The target was a nucleotidyltransferase domain-containing protein from Candidatus Acetothermia bacterium.

Target sequence: MKANRSFEIAEIEKLGDVFRRYPGIRAVYLFGSAAVGHARSDSDIDLAIIPADTSIRDKKLDILGDLAARGYCDVDLVFIDESDLVLAYEAIRQNKMLYAVSDFDRGTTYSNIVRKYLDFEFFLRAQQEEYKRRAIGAKP

Starting minibinder: SAEEMVEEYKEDEDGSNEELLELIRVVLGEEIYEKFAEEFEEAVSNPLEVLKVLRDILDNFDGDEGEKATEKVFIIHDVLFGN

The predicted pose of the binder on its target:
């Protein structure tokens, strides 16, 4: 097997034939160094699956096997859900979608994940400001 | 241009609230800005309040418009917090 395949987005986008075999996949995003154009030929490819349901997680090895059969042997494959908002945000922030089912609403999904992340960020920053205010106000 | 305004604002340590509002207006465009103008004017002196308005914008757009609005929100977020 040829281990040194191109990490060009155009080449990776041809993997739709693999992903459409799995009804549990709604969309697949490229993230990490490849998404920002810094991947080396020996780098892992970071792929994130937006599931239709959680049972797709049981297919991880099958999916990796199908990718390996196409020459993509160094894939880090993750699954997005609401419980890991930071991972979801990191996976989609570059907006590099490789595959989606025809009824997948890319724009709404993108804005919803970012909005939820901003809600989380607001909460953290507000706590930080309250902590600083209490410390400053306690000192004469 | 919007890009020039962002760079000038980030390099000017004495940036005013009026300059920030003008930057937000140019980045978002009149259509989006007008929908949130009062909220921005009330929030502009407090970056956390501006963050709330940015979040509210993302509630009001979906589909292709949601995608474009999110990209604009990221530009303003970077100005406020230095992403």
């Amino acid at each position: 097997m040829k281990a040194n395949r191109s990490f060009e987005i155009a080449e990776i986008e041809k993997l739709g034939d693999v992903f459409r075999r799995y009804p549990g996949i709604r969309a697949v995003y490229l993230f990490g160094s490849a998404a920002v154009g810094h991947a080396r030929s020996d780098s892992d490819i970071d792929l994130a699956i937006i599931p239709a349901d959680t049972s797709i997680r049981d297919k991880k090895l099958d999916i990796l096997g199908d990718l390996a059969a196409r020459g993509y042997c160094d894939v880090d494959l993750v699954f997005i859900d609401e419980s890991d908002l930071v991972l979801a945000y990191e996976a989609i922030r570059q907006n590099k979608m490789l595959y989606a089912v025809s009824d997948f609403d890319r724009g709404t999904t993108y804005s919803n994940i970012v909005r939820k992340y901003l809600d989380f960020e607001f909460f953290l920053r507000a706590q930080q400001e309250e902590y600083k205010r209490r410390a400053i106000g306690a000192k004469p | 241009s919007a890009e020039e305004m962002v760079e000038e604002y980030k390099e000017d340590e004495d940036g005013s609230n009026e300059e920030l509002l003008e930057l937000i207006r140019v980045v978002l465009g009149e259509e989006i800005y007008e929908k949130f103008a009062e909220e921005f004017e009330e929030a502009v002196s407090n970056p956390l309040e501006v963050l709330k308005v940015l979040r509210d914008i993302l509630d009001n757009f979906d589909g292709d418009e949601g995608e474009k609005a999110t990209e604009k929100v990221f530009i303003i977020h970077d100005v406020l917090f230095g992403n």

Every structure and binding outcome here was computed, and none was measured.

## Round 1: K52H+E71R

Binder Lys52 rested against target Phe122, and binder Glu71 grazed target Asn95. According to the structural model, K52H+E71R decreased binding, so the starting design remained the incumbent, the best so far. His52 still met Phe122, Arg71 only brushed target Asn95 and Tyr110, and binder Asp59 lost its packing against target Arg115. Neither mutation could be blamed individually.

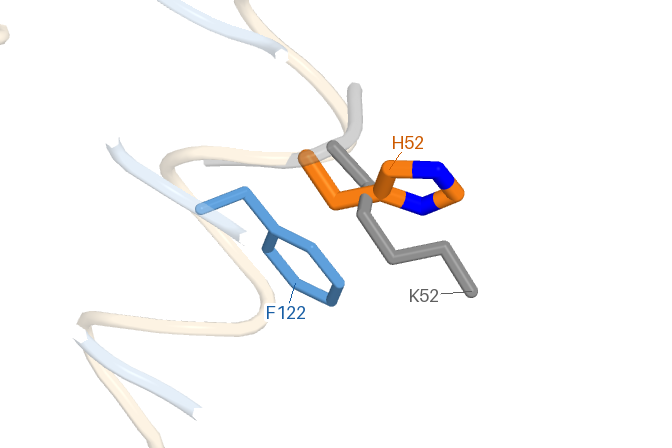
K52H beside target Phe122, with the old side chain gray, the new one orange and the target residue blue. Only one of the repeated predictions is pictured each time, with dashes for its possible hydrogen bonds; a bond that most other predictions lack is treated as absent in the text.

## Round 2: E65A

Binder Glu65, in helix 5, had no lasting contact with the target. With E65A, predicted binding stayed about level, and the incumbent stood. Alanine found no partner either, suggesting that this side chain mattered little to the interface.

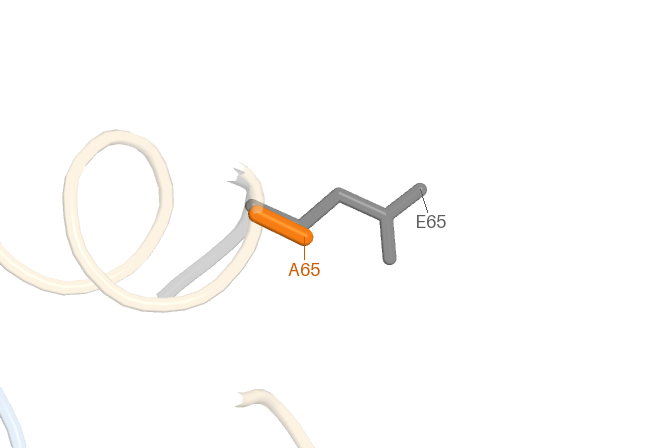
E65A, with no target residue near enough to draw.

## Round 3: L58V+D62R

Binder Leu58 lay against target Val114 and Arg115, and the binder's loop residue Asp62 against target Thr108. The bottom line on L58V+D62R was poorer predicted binding. Both positions kept their partners, Val58 added target Ser111, and binder Glu71 gained a hydrogen bond to target Asn95. The contacts did not explain the decline.

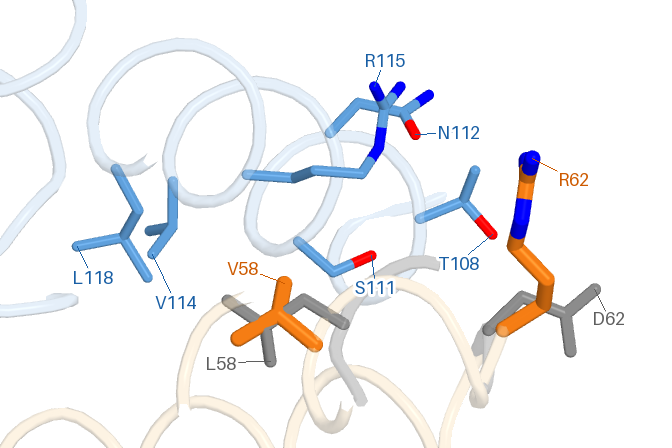
L58V+D62R with target Thr108, Ser111, Val114 and Arg115.

## Round 4: G66A+E67N

In helix 5, binder Gly66 skimmed target Gly107 and Ser111. Binder Glu67 had a hydrogen bond to the target's Asn95, a salt bridge to its Arg106 and contact with its Tyr110. Applied to the incumbent, G66A+E67N favored predicted binding, and both mutations were carried forward.

Asn67 kept the hydrogen bond and settled against Gly107 without the salt bridge, while Ala66 made only light contacts. Binder Thr70 gained contact with target Ser111, and binder Glu71 a hydrogen bond to Asn95. Alanine may have steadied the helix, or the shorter asparagine may have fitted better, but neither was tested alone.

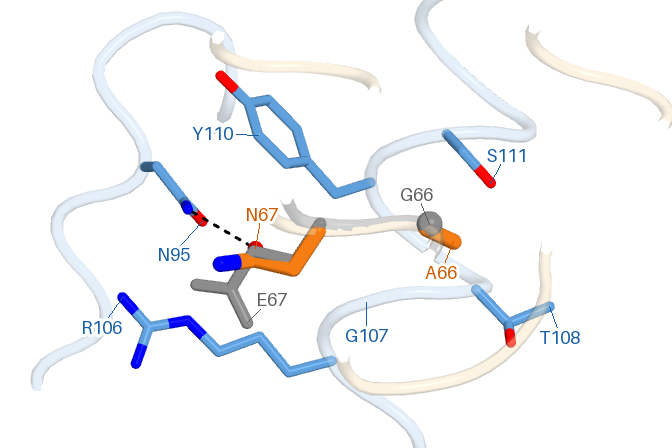
G66A+E67N with target Asn95, Arg106, Gly107, Tyr110 and Ser111.

## Round 5: L48D+K52W

In helix 4, binder Leu48 touched target Phe122, Arg125 and Ala126, and binder Lys52 shared Phe122. According to the model, L48D+K52W decreased binding. Trp52 stayed on Phe122, while Asp48 traded leucine's packing for a salt bridge to Arg125. That ion pair may not have repaid the cost of drawing a charge out of water, though the bulky tryptophan could also have contributed.

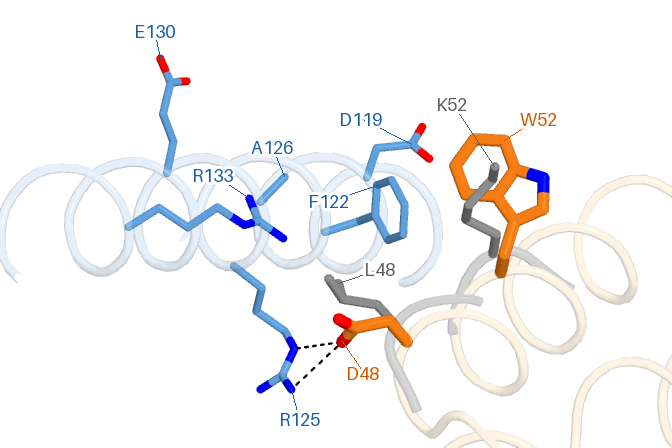
L48D+K52W with target Phe122, Arg125 and Ala126.

## Round 6: G63L

In the binder's loop, Gly63 made a backbone hydrogen bond to target Thr108. With G63L, predicted binding went down sharply. The binder could no longer be placed reliably on the target. Glycine permits backbone angles and close approaches that other residues resist, and this loop probably needed that freedom.

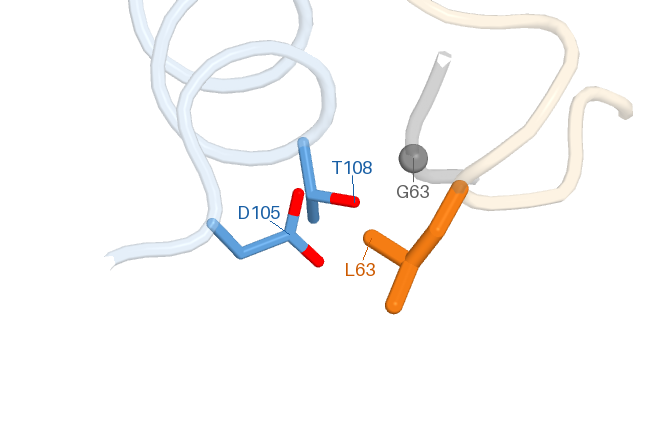
G63L overlaid on the incumbent's pose, near target Asp105 and Thr108.

## Round 7: E71M+V73Y

Binder Glu71 hydrogen-bonded to the target's Asn95 and leaned on its Tyr110, while binder Val73 just reached target Leu118. The verdict on E71M+V73Y was far poorer predicted binding. No trustworthy complex emerged. Losing a polar partner for Asn95 and crowding the interface with tyrosine were both possible causes.

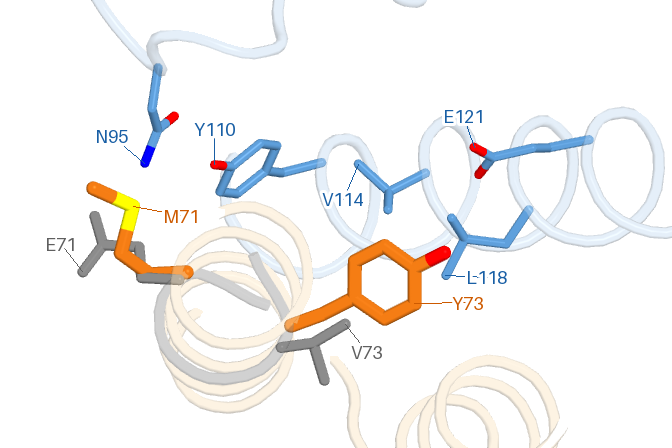
E71M+V73Y overlaid on the incumbent's pose, with target Asn95, Tyr110 and Leu118.

## Round 8: K52L+D59L

Binder Lys52 contacted target Phe122, and binder Asp59 formed a salt bridge with target Arg115. Applied to the incumbent, K52L+D59L was roughly neutral for predicted binding and was not kept. Each leucine lay against its predecessor's partner, so nonpolar contact may have made up for the lost charge pairing.

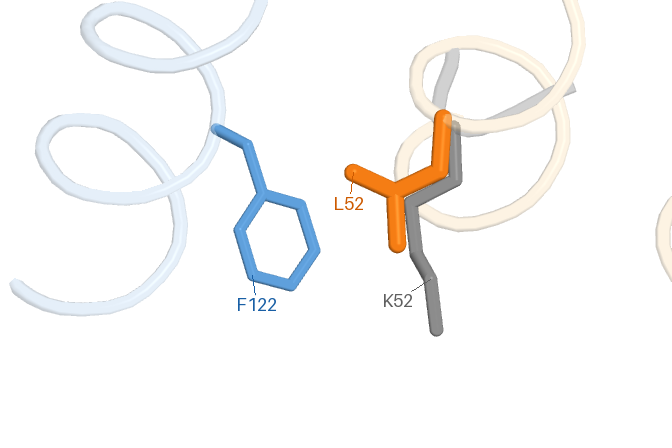
K52L beside target Phe122.

## Round 9: N67K+F81V

Binder Asn67 hydrogen-bonded to the target's Asn95 and touched its Gly107, while binder Phe81 rested on target Arg125. According to the model, N67K+F81V greatly decreased binding. The prediction was too uncertain to show new contacts. Lysine might have been repelled by nearby target Arg106, or valine might have been too short to reach Arg125.

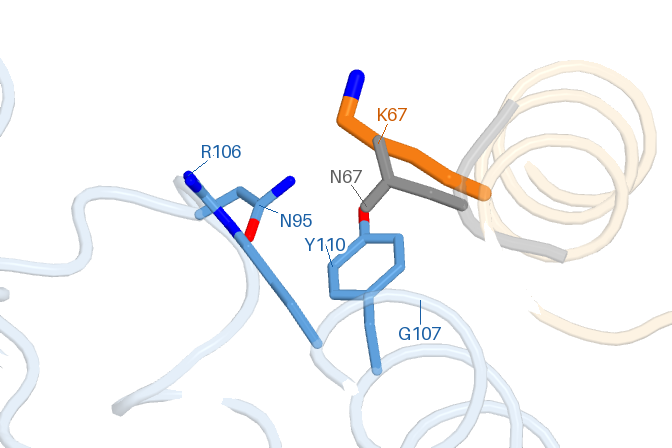
N67K with target Asn95, Arg106, Gly107 and Tyr110.

## Round 10: R55T+F81R

Binder Arg55 lay along target Arg115, Leu118 and Asp119, forming a salt bridge with Asp119 despite the like charge of Arg115. Binder Phe81 met target Arg125. With R55T+F81R, predicted binding fell steeply. Thr55 retained only Leu118, and Arg81 left Arg125 and sat near target Arg93. Lost packing, the broken salt bridge and new repulsion could each have contributed.

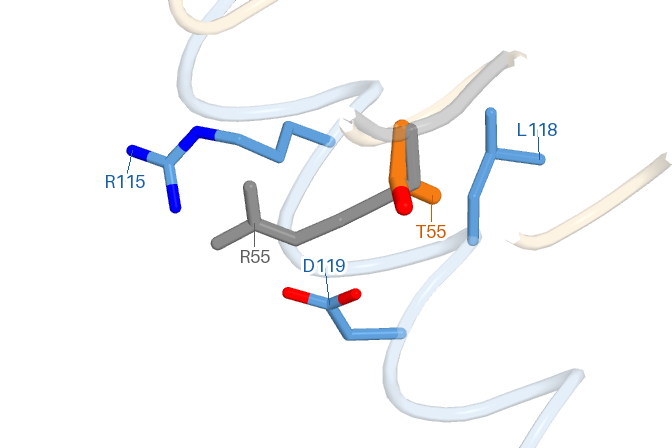
R55T with target Arg115, Leu118 and Asp119.

## Round 11: R55H+G63K

Binder Arg55 supplied the salt bridge to target Asp119, and binder Gly63 the backbone bond to target Thr108. The bottom line on R55H+G63K was much poorer predicted binding. With two interactions at stake and no dependable structure, this round alone could not locate the cause.

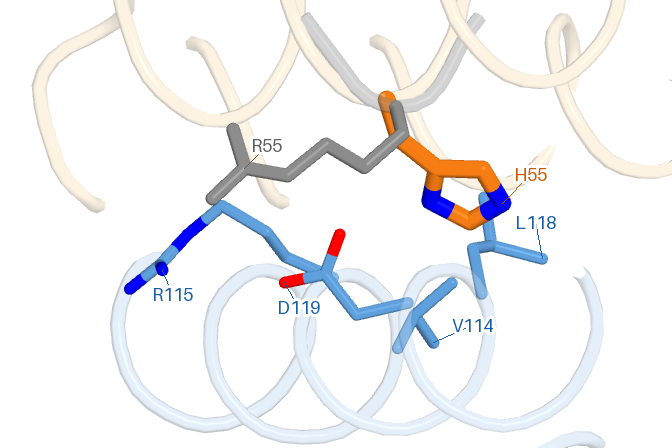
R55H overlaid on the incumbent's pose, with target Val114, Arg115, Leu118 and Asp119.

## Round 12: G63K

Here only binder Gly63, the partner of target Thr108, changed. Applied to the incumbent, G63K strongly disfavored predicted binding. Again there was no reliable placement, so this mutation sufficed for a loss like that of round 11. Nonpolar leucine and charged lysine had fared alike, pointing to a need for glycine itself.

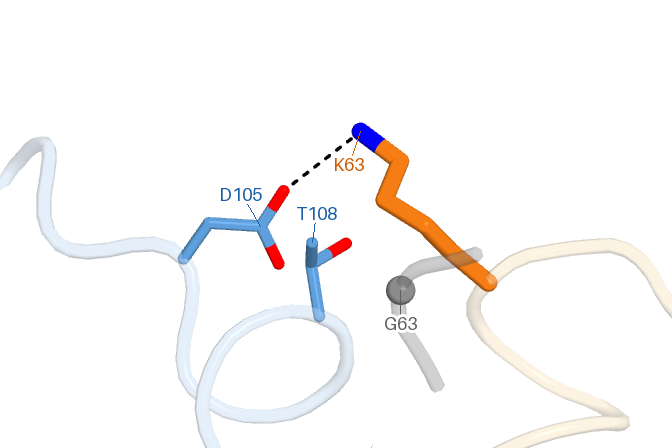
G63K near target Asp105 and Thr108.

## Round 13: R55H+A66L

Binder Arg55 paired with target Asp119, while binder Ala66 lightly touched target Gly107, Thr108 and Ser111. According to the model, R55H+A66L decreased binding severely. No convincing arrangement was found. Leucine may have been too large so near the target's helix, or histidine too short and too weakly charged for the salt bridge. R55H was never tested alone.

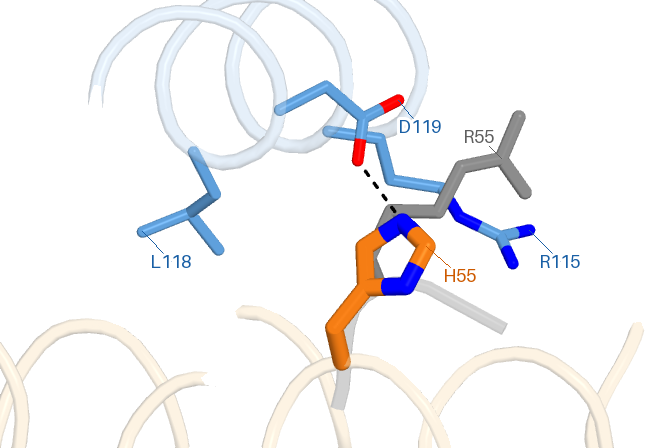
R55H with target Arg115, Leu118 and Asp119.

## Round 14: F74V

Binder Phe74, in helix 5, sat against target Tyr89, Arg93, Tyr110 and Val114. With F74V, predicted binding went up greatly, and this variant became the incumbent.

Val74 kept all those partners except Tyr89. Binder Asp78 gained a salt bridge to Arg93 and binder Glu71 packed against target Asn95, while binder Leu48 lost target Phe122 and Ala126. The smaller side chain probably let helix 5 seat more comfortably, giving its polar neighbors better access to the target.

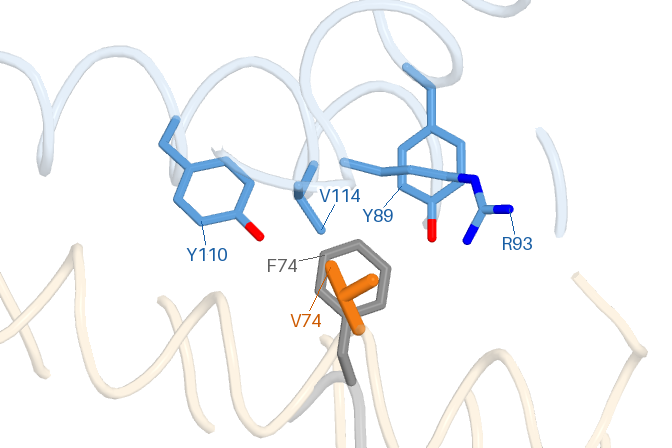
F74V with target Tyr89, Arg93, Tyr110 and Val114.

## Round 15: N83D

The binder's C-terminal Asn83 brushed target Glu90 and Arg93. The verdict on N83D was essentially unchanged predicted binding, and it was not adopted. Asp83 held no persistent contact, consistent with a chain end that contributed little.

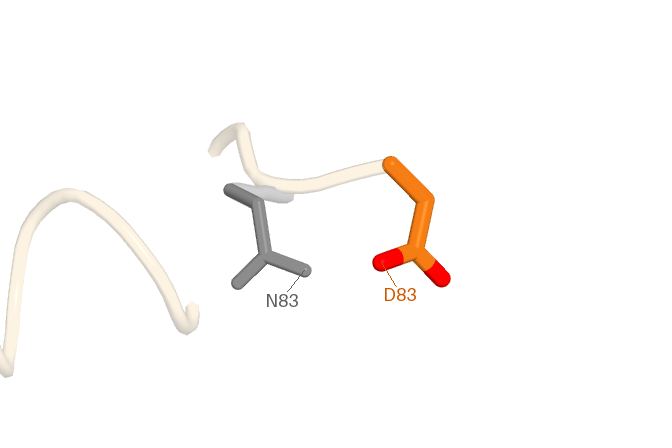
N83D, with the old binder overlaid on the new pose and no target residue near enough to draw.

## Round 16: L51F+F81L

Binder Leu51 nestled against target Leu118, Glu121 and Phe122, and binder Phe81 against target Arg125. Applied to the incumbent, L51F+F81L was about neutral in the prediction and was not kept. Phe51 retained only Glu121, and Leu81 grazed Glu121 and Arg125. Binder Leu48 regained Phe122, perhaps offsetting those losses.

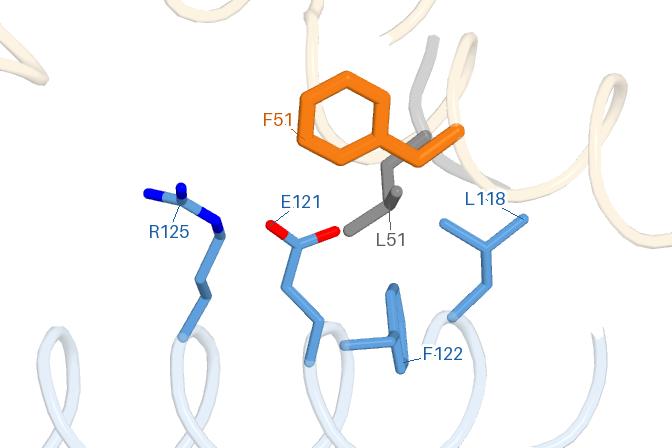
L51F with target Leu118, Glu121, Phe122 and Arg125.

## Round 17: L51F

Binder Leu51, on target Leu118, Glu121 and Phe122, now changed alone. According to the model, L51F decreased binding. Phe51 kept these partners and binder Leu48 regained Phe122, but binder Val74 lost target Arg93 and Tyr110. The larger ring may have shifted helix 5, a strain that the smaller Leu81 perhaps relieved in round 16.

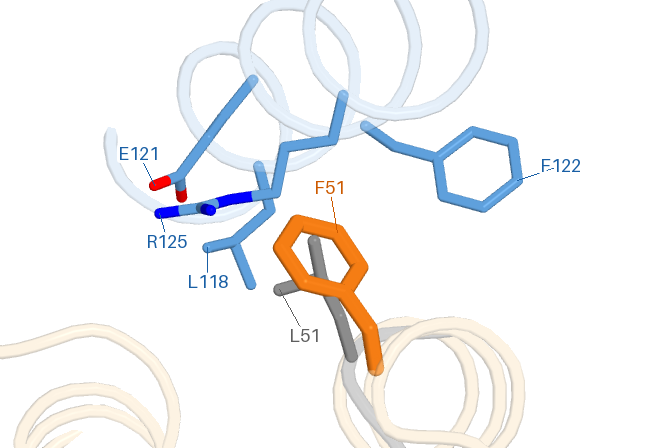
L51F beside target Leu118, Glu121, Phe122 and Arg125.

## Round 18: D62M

Binder Asp62 by now made only glancing contact with target Thr108. With D62M, predicted binding stayed about where it was, and the incumbent remained. Met62 touched Thr108 just as lightly, suggesting that neither side chain added much.

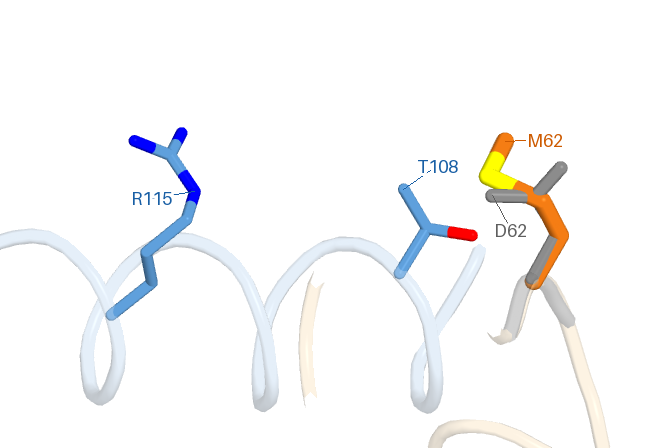
D62M near target Thr108 and Arg115.

## What this target wants

The best design carried G66A+E67N+F74V. Its predicted binding was far better than that of the start, and its interface was modelled with confidence.

Final sequence: SAEEMVEEYKEDEDGSNEELLELIRVVLGEEIYEKFAEEFEEAVSNPLEVLKVLRDILDNFDGDEANKATEKVVIIHDVLFGN

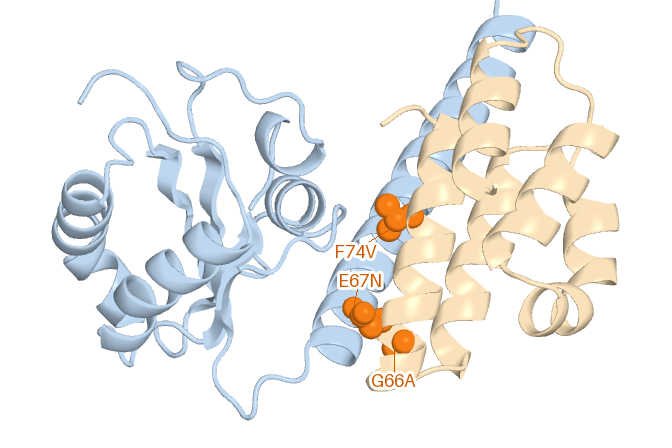
The final complex, with the target pale blue, the binder pale orange and the side chains of G66A+E67N+F74V as orange spheres.

The predictions favor a binder that engages through helices 4 and 5 and the loop between them. On helix 4, they favor leucines at 51 and 58 against the target's nonpolar stretch of Val114, Leu118 and Phe122, with Arg55 reaching target Asp119. Positions 55 and 58, however, changed only in paired mutations. In the loop, they strongly favor Gly63, its backbone bonded to target Thr108.

On helix 5, the clearest preference is for compact valine over phenylalanine at 74, against target Arg93, Tyr110 and Val114. Small Ala66 and neutral, polar Asn67 are favored as a pair. Around them, binder Asn67 and Glu71 hydrogen-bonded to target Asn95, binder His77 did so to target Tyr89 and Glu121, binder Asp78 paired with target Arg93, and binder Phe81 rested on target Arg125.

The predictions tolerate the binder mutations E65A, D62M, N83D and K52L+D59L. They argue against replacing Gly63 or putting phenylalanine at 51 on its own. Less certainly, since the evidence came from pairs, they disfavor a negative charge at 48, a shorter residue at 55, bulk at 66 or 73, and a positive charge at 67 or 81.